Scientist: Let's start with the two sequences. The target is the addiction module toxin RelE from an Acidobacteriota bacterium, and the binder is an antibody Fv.
Target, RelE: MEIVWSPLARARLREIRAYIALDDPEAAERLATRLVAMVEALRLHPYLGRAGTEPGVRELVIGGTPYIVLYRVRGKRVTILTLQHGAQRKEP
Starting binder, heavy chain (HC) and light chain (LC): VH: QVQLVQSGAEVKKPGASVKVSCKASGYSLTSSAIHWVRQAPGQGLEWIGEFNKGFDHTNYNEKFKSKATMTVDTSTNTAYMELSSLRSEDTAVYYCASPSYSLGSPAFAYWGQGTLVTVSS VL: DIQMTQSPSSLSASVGDRVTITCSASSSEGTVYWYQQKPGKAPKLLIYDDDTLASGVPSRFSGSGSGTDYTFTISSLQPEDIATYYCQQLDDDVRTFGQGTKVEIK

Backbone model:
Amino acid sequence: MEIVWSPLARARLREIRAYIALDDPEAAERLATRLVAMVEALRLHPYLGRAGTEPGVRELVIGGTPYIVLYRVRGKRVTILTLQHGAQRKEP
Amino acid sequence: QVQLVQSGAEVKKPGASVKVSCKASGYSLTSSAIHWVRQAPGQGLEWIGEFNKGFDHTNYNEKFKSKATMTVDTSTNTAYMELSSLRSEDTAVYYCASPSYSLGSPAFAYWGQGTLVTVSS
Amino acid sequence: DIQMTQSPSSLSASVGDRVTITCSASSSEGTVYWYQQKPGKAPKLLIYDDDTLASGVPSRFSGSGSGTDYTFTISSLQPEDIATYYCQQLDDDVRTFGQGTKVEIK
Repeated sequence: MEIVWSPLARARLREIRAYIALDDPEAAERLATRLVAMVEALRLHPYLGRAGTEPGVRELVIGGTPYIVLYRVRGKRVTILTLQHGAQRKEP
Repeated sequence: QVQLVQSGAEVKKPGASVKVSCKASGYSLTSSAIHWVRQAPGQGLEWIGEFNKGFDHTNYNEKFKSKATMTVDTSTNTAYMELSSLRSEDTAVYYCASPSYSLGSPAFAYWGQGTLVTVSS
Repeated sequence: DIQMTQSPSSLSASVGDRVTITCSASSSEGTVYWYQQKPGKAPKLLIYDDDTLASGVPSRFSGSGSGTDYTFTISSLQPEDIATYYCQQLDDDVRTFGQGTKVEIK
């Protein structure tokens, strides 16, 4: 499986790392490492994330954090669409 | 090196249960899912389901949802599949299988040697 | 509901022949894999992610296709290629095997 990071998802990761690093640089690196590792697990288990609200979009909750990876599976490609903070969303 | 070693052949009567084991070495069952596949004599392959202990993810083929129960013991790195209410049509070779991080694919790169379960009166 | 229709169910060919096996899926969104199984043995992965050759697999084996239609080819059949071949699709967290194709030498 091919993992493709959208430009938006890469920008969101940089923003999240920078935000956390203001208070705790080591926590920022631990989160980034954990997030990348969970995204890499999608190579073996592309359907780990739950179905999202939009058709074809899946949500991978990063355990122990409020962050959610939004992604799509199509053929042999997994596209990381964006990253969200769960508290910034008003959905059921 | 990665290896999946299964328990030995079982002979059971109809109505009994059987528990097949699959010991993994060379990787942790908390890092990748274990899958179960069956093959009745002279027949094709049939996916039963998957269990990923590390992500608490379970998914059964609907055909087997009330027949099979999958578990993992992380202390021994061993997967189990229990088949309940056995019938003669449950006679098959049962395989465990797993994807590989070295391939970076959901494909079943590793297979156990298979466990023959025979259900007869 | 995902179904894989594999064709033919069996074939007989001579050493050196080109062999073609097809799989058709009911869904166009999945990924396809090909396995070889010799009698009394566990299946062995040959092709993954539609068309990628697994490590150590001879280059005479290939996979192609997209959407619903997939093809597996042995460019020059060898005696050691006697086996049953299975396609498998993964789509929406469900795995479905084709019925298998038994390959024999004339």

Scientist: Where on the toxin does the antibody sit?

Colleague: On a patch made of M1, the helix residues M38, A41, R43 and L44, the loop from H45 to L48, and a basic edge of R58, R74, G75 and K76. HC covers the greasy part: F55 lies against M38, A41 and L48, H57 against L48, P99 and Y101 against L44, and P106 against M1, L44 and P46. LC takes the basic edge with D51 and D92, which form salt bridges with K76 and R58, while L90 and D93 rest on Y47. Residues are numbered straight along each chain.

Scientist: How far can we trust what follows?

Colleague: Structures and outcomes alike are computed; they reflect how good the interface is predicted to be, and no experiment stands behind them.

Scientist: The first variant is HC H57M/LC G30N. What do the old residues do?

Colleague: HC H57 packs against the toxin's L48, and LC G30 only skims G75. The variant ranks far lower, so the starting design remains the current lead. The model finds no reliable placement for it, so its new contacts can't be read, and the two mutations can't be separated.

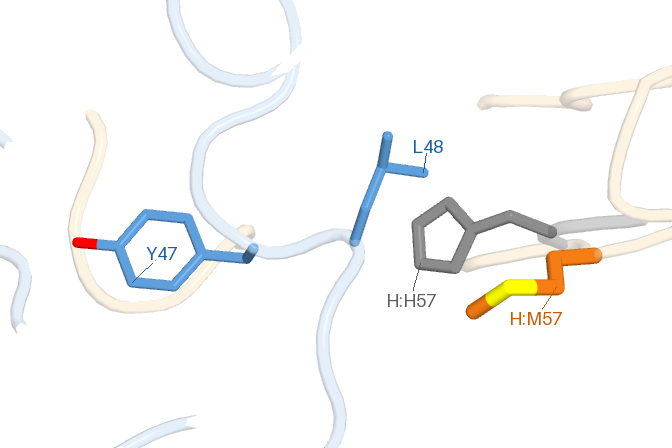
HC H57M laid onto the earlier design's pose, with the old side chain gray, the new one orange and the toxin's Y47 and L48 blue. The close-ups each come from a single predicted structure, whose polar contacts are dashed; some don't hold up in repeat predictions, and the text doesn't count them.

Scientist: Next, HC S100Q/LC D49A on that same lead?

Colleague: HC S100 has only a glancing contact with L44. LC D49 does more: its side chain hydrogen-bonds to the backbone of M1 and lies against K76. Together the mutations are expected to hurt badly, and the lead stands. The pose is again unreliable. A likely factor is that alanine has neither the charge nor the polarity of aspartate, though S100Q may share the blame.

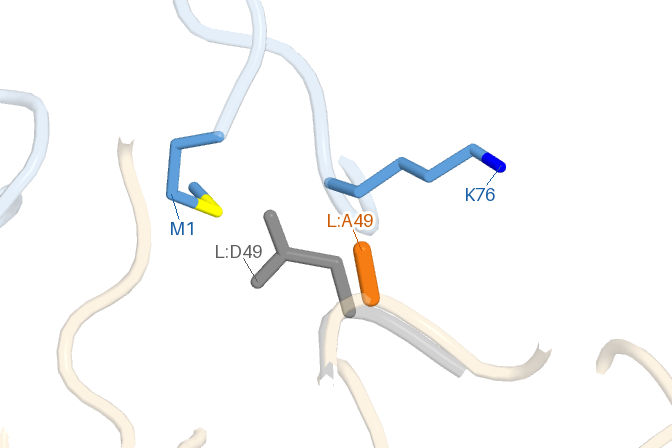
LC D49A laid onto the earlier design's pose, near the toxin's M1 and K76.

Scientist: What about HC N52F/Y101H?

Colleague: N52 just grazes H45 and L48, while Y101 packs on L44. This variant ranks higher and becomes the current lead. F52 now packs firmly on H45 and L48, and H101 keeps the contact with L44. The gain probably owes something to a large apolar ring replacing a polar side chain beside L48, but the pair was only tried together.

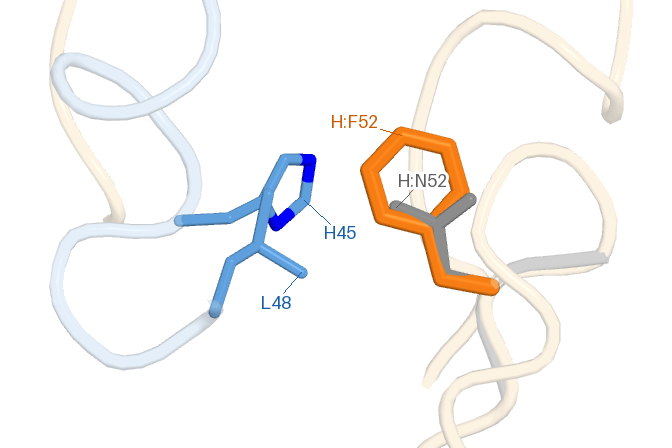
HC N52F beside the toxin's H45 and L48.

Scientist: So F52 and H101 are carried forward. Now HC S32Y/H101F?

Colleague: S32 has slight contact with L44 and H45, and H101 sits on L44. The variant ranks lower, so both mutations are dropped. Y32 does pack on L44, but F101 now merely brushes it, and H57 loses its hold on L48. Perhaps the bulkier Y32 gains its contact at its neighbors' expense.

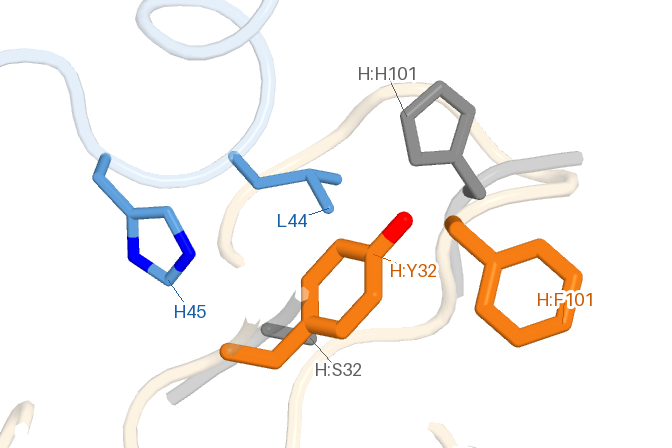
HC S32Y and H101F near the toxin's L44 and H45.

Scientist: Then HC S100R/LC L90F?

Colleague: S100 is still marginal against L44, whereas LC L90 packs on P46 and Y47. The pair is predicted to destabilize the complex strongly, and the current lead is kept. Yet R100 touches L44 as lightly as serine did, F90 still covers P46 and Y47, and LC T31 even gains packing on G75 and K76. The contacts don't explain the drop.

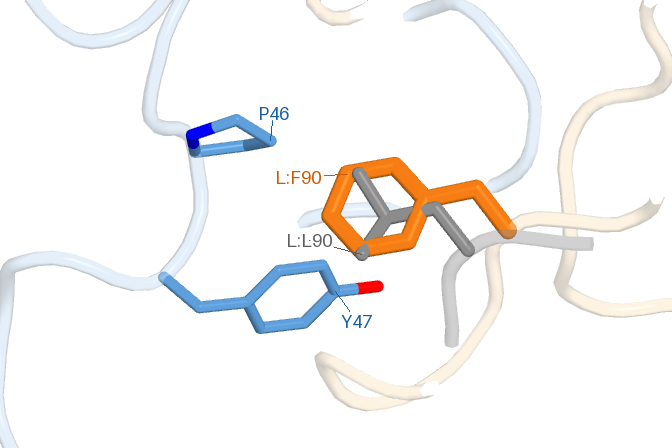
LC L90F beside the toxin's P46 and Y47.

Scientist: HC A33L/P106G?

Colleague: A33 hydrogen-bonds to H45 through its own backbone, and P106 packs on M1, L44 and P46. The variant is computed to be highly unfavorable, and the lead doesn't change. No dependable pose comes out. Glycine has no side chain to fill the space proline occupies, which may be part of the cause; A33L can't be cleared either.

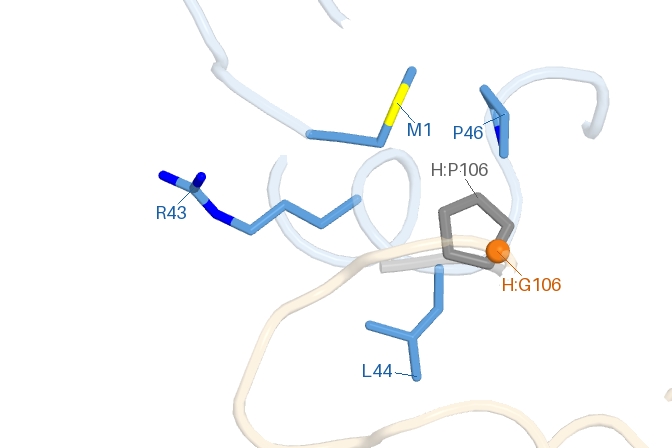
HC P106G laid onto the earlier design's pose, near the toxin's M1, R43, L44 and P46.

Scientist: HC H57I, on its own this time?

Colleague: H57 packs on L48. The mutation is expected to hurt, though not as drastically as the last pair, and H57 stays in the lead. I57 still packs on L48, so the contact list doesn't show what is lost. Isoleucine does lack histidine's polarity and ring, and either might matter here.

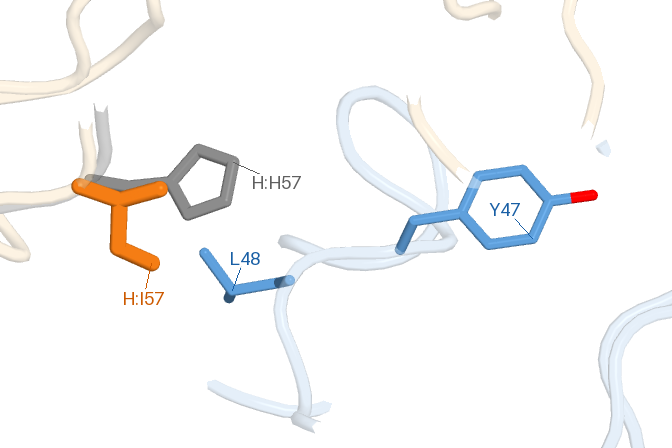
HC H57I near the toxin's Y47 and L48.

Scientist: HC F52T/F55V takes on two phenylalanines at once. What do they hold?

Colleague: F52 packs on H45 and L48, F55 on M38, A41 and L48. The variant ranks far lower, and both phenylalanines remain. The model can't place the changed interface with any certainty. Both replacements are smaller than phenylalanine, so lost apolar surface is a reasonable guess, without saying which position costs more.

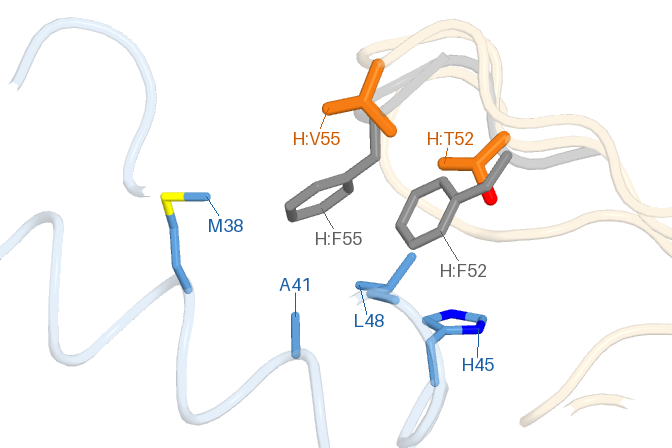
HC F52T and F55V laid onto the earlier design's pose, around the toxin's M38, A41, H45 and L48.

Scientist: HC H101L, alone?

Colleague: H101 sits on L44, where leucine might look like a natural partner. The variant ranks lower nonetheless, and the current lead keeps its histidine. L101 packs on L44 as well, so the contacts give no reason. Apolar character alone doesn't seem to be enough at this position.

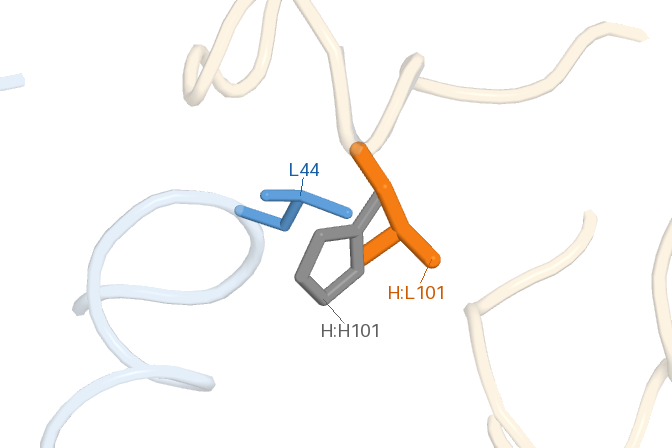
HC H101L beside the toxin's L44.

Scientist: HC A33Y/S100W?

Colleague: A33 supplies the backbone hydrogen bond to H45, and S100 is barely in contact with L44. This pair is predicted to be strongly destabilizing, so neither mutation is taken up. There is no trustworthy pose to read. Both new side chains are far larger than the old ones, and crowding is a plausible cause, from one or both.

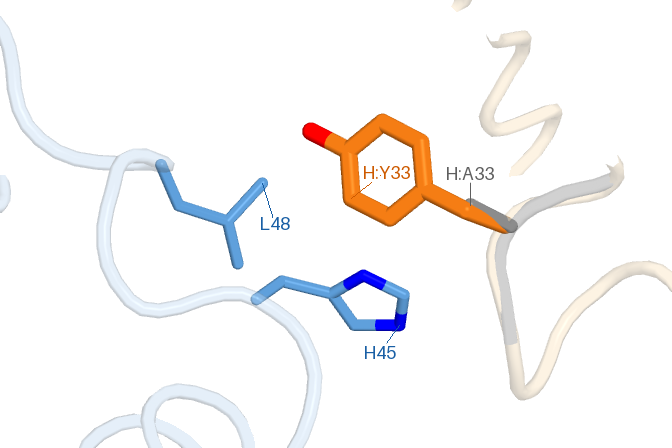
HC A33Y laid onto the earlier design's pose, near the toxin's H45 and L48.

Scientist: HC G104P/P106T?

Colleague: G104 and the toxin's M1 are joined backbone to backbone by a hydrogen bond, and P106 packs on M1, L44 and P46. The variant is computed to be severely unfavorable, and the lead holds. Its pose is too uncertain to give contacts. Proline constrains the backbone, which may be a poor fit where the backbone itself makes the bond, but P106T could contribute too.

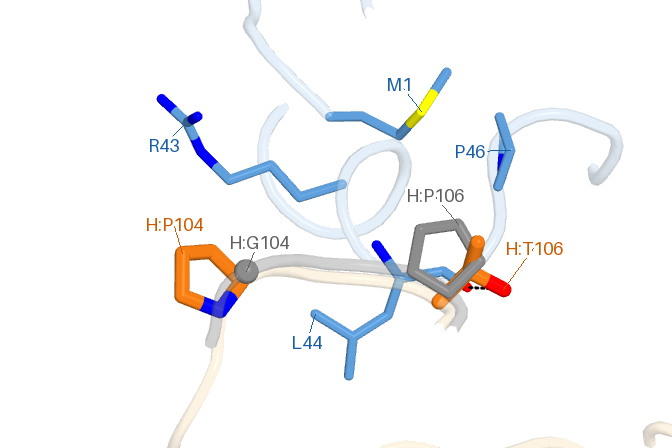
HC G104P and P106T near the toxin's M1, R43, L44 and P46.

Scientist: HC S100P/LC G30S involves two residues at the margins. Does it matter?

Colleague: S100 grazes L44 and G30 grazes G75. Even so, the variant ranks lower and is set aside. P100 and S30 touch the same toxin residues just as faintly, so nothing in the contacts accounts for the result.

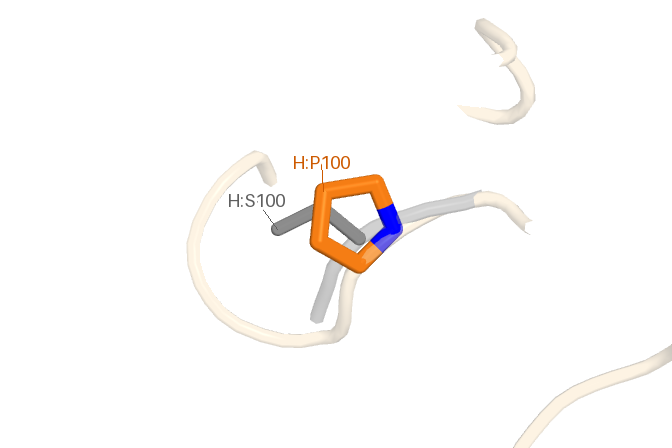
HC S100P, with no toxin residue close enough to be drawn.

Scientist: LC E29D/D92W?

Colleague: E29 shares a backbone-to-backbone hydrogen bond with G75. D92 does two jobs: its backbone hydrogen-bonds to Y47, and its side chain forms a salt bridge with R58. The variant is expected to hurt badly, so E29 and D92 stay. The model offers no firm pose. Tryptophan has no negative charge to pair with R58, a likely part of the trouble, although E29D came along with it.

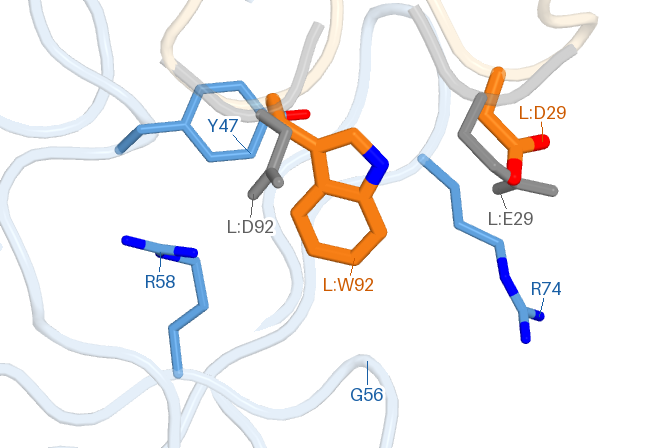
LC E29D and D92W near the toxin's Y47, G56, R58 and R74.

Scientist: LC D51K/L90Y reverses a charge. What happens?

Colleague: D51 forms the salt bridge with K76, and L90 packs on P46 and Y47. The outcome is roughly neutral, and the current lead is retained. K51 finds no steady partner, as expected of a positive charge near K76. Y90 still packs on P46 and Y47, and T31 trades its hydrogen bond to G75 for packing on G75 and K76. Those changes may offset the lost salt bridge, but the pair can't show it.

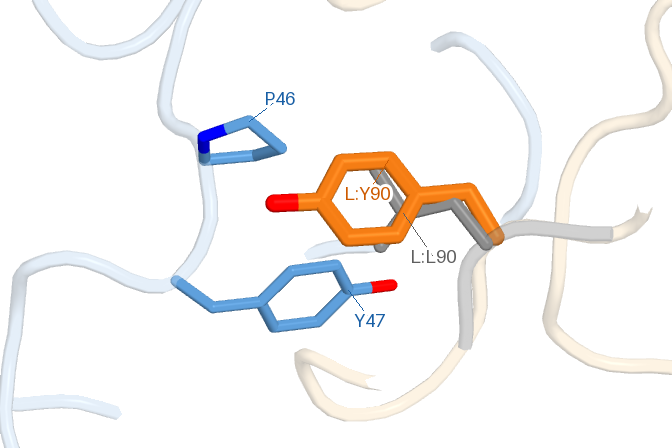
LC L90Y beside the toxin's P46 and Y47.

Scientist: LC T31V, as a single mutation?

Colleague: T31's side chain hydrogen-bonds to the backbone of G75. The variant ranks higher and is the new current lead, and here the credit belongs to one mutation. V31 gives up that hydrogen bond and packs on K76 instead. Apparently a compact apolar side chain is worth more here than threonine's polar group.

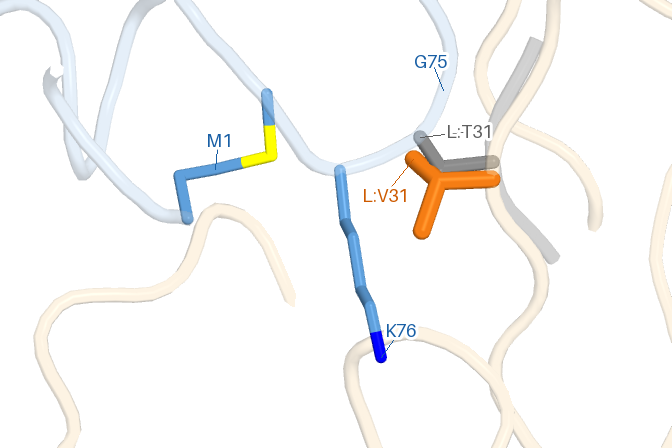
LC T31V near the toxin's M1, G75 and K76.

Scientist: With V31 in place, HC S32V/LC D91Y?

Colleague: HC S32 only skims L44 and H45, and LC D91 is just as marginal against Y47. The pair is predicted to stabilize the complex, and both mutations join the lead. V32 now packs on L44 and H45, while Y91 touches Y47 no more than aspartate did. That points to valine's apolar side chain as the likelier source of the gain, but D91Y was never tested apart.

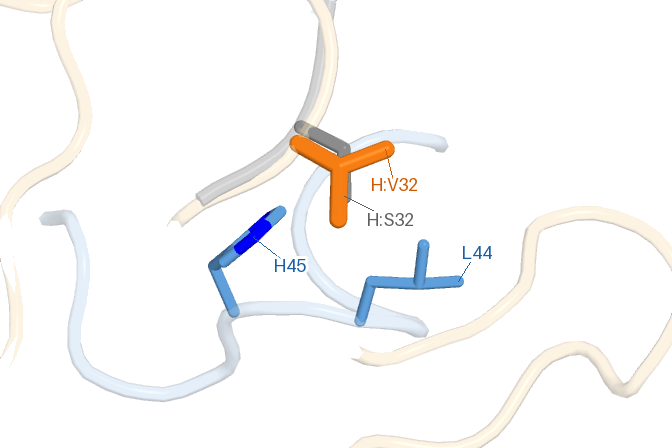
HC S32V beside the toxin's L44 and H45.

Scientist: And HC F52Y/P106F?

Colleague: In this lead F52 packs on H45 and L48, and P106 reaches M1, R43, L44 and P46. The variant ranks far lower, so F52 and P106 are kept. No reliable pose emerges. Phenylalanine is much bulkier than proline and may not fit among so many neighbors, though F52Y could also be at fault.

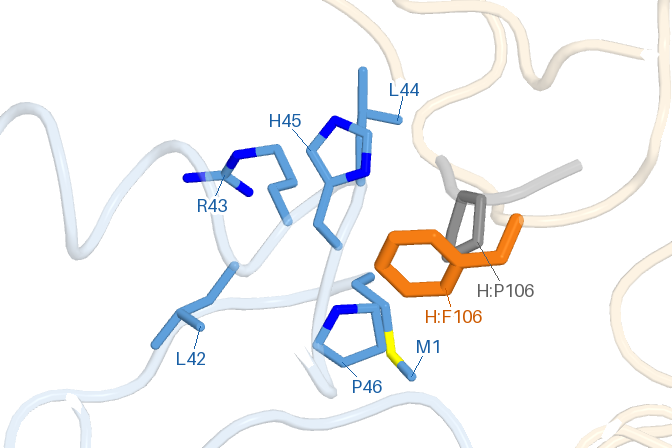
HC P106F near the toxin's M1, R43, L44, H45 and P46.

Scientist: That was the last variant. Which design is best overall?

Colleague: The lead that came out of HC S32V/LC D91Y. It carries HC S32V, N52F and Y101H with LC T31V and D91Y, and it ranks far higher than the starting design, with a confidently predicted interface.
Final binder, HC and LC: VH: QVQLVQSGAEVKKPGASVKVSCKASGYSLTSVAIHWVRQAPGQGLEWIGEFFKGFDHTNYNEKFKSKATMTVDTSTNTAYMELSSLRSEDTAVYYCASPSHSLGSPAFAYWGQGTLVTVSS VL: DIQMTQSPSSLSASVGDRVTITCSASSSEGVVYWYQQKPGKAPKLLIYDDDTLASGVPSRFSGSGSGTDYTFTISSLQPEDIATYYCQQLYDDVRTFGQGTKVEIK

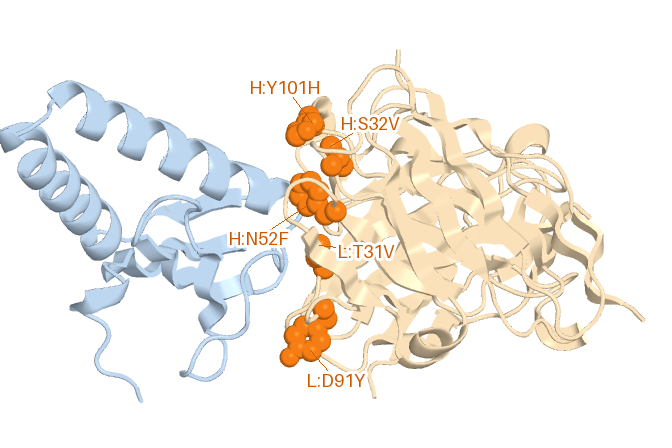
The whole final complex, with the toxin pale blue, the binder pale orange and the side chains that differ from the start shown as orange spheres.

Scientist: So what does this target want from a binder?

Colleague: On the HC side, the predictions favor apolar side chains over the L44 to L48 stretch: phenylalanine at 52 and 55, and valine at 32. Size has limits, since tyrosine at 32 did worse alongside H101F. Histidine is preferred at 57 and 101: isoleucine and leucine, each tried alone, kept the packing and still ranked lower. P106 looks hard to replace, as glycine, threonine and phenylalanine all went with large drops, though always in company. The same doubt covers A33 and G104, which bond through their backbones and are best left alone, and S100, where no replacement tried came out ahead.

Scientist: And LC?

Colleague: It faces the basic edge, so acids make sense: D49 by M1 and K76, and D92 opposite R58. D51 pairs with K76, but its value is less certain, because reversing its charge alongside L90Y made little difference. At 31, a small apolar residue is the clearest gain. Position 90 needs something that packs on P46 and Y47; leucine is the safe choice, and tyrosine may be tolerated. What the predictions warn against is shrinking the phenylalanines, crowding the tight HC positions, or removing the acids at 49 and 92, with the caution that most of those changes were tested in pairs.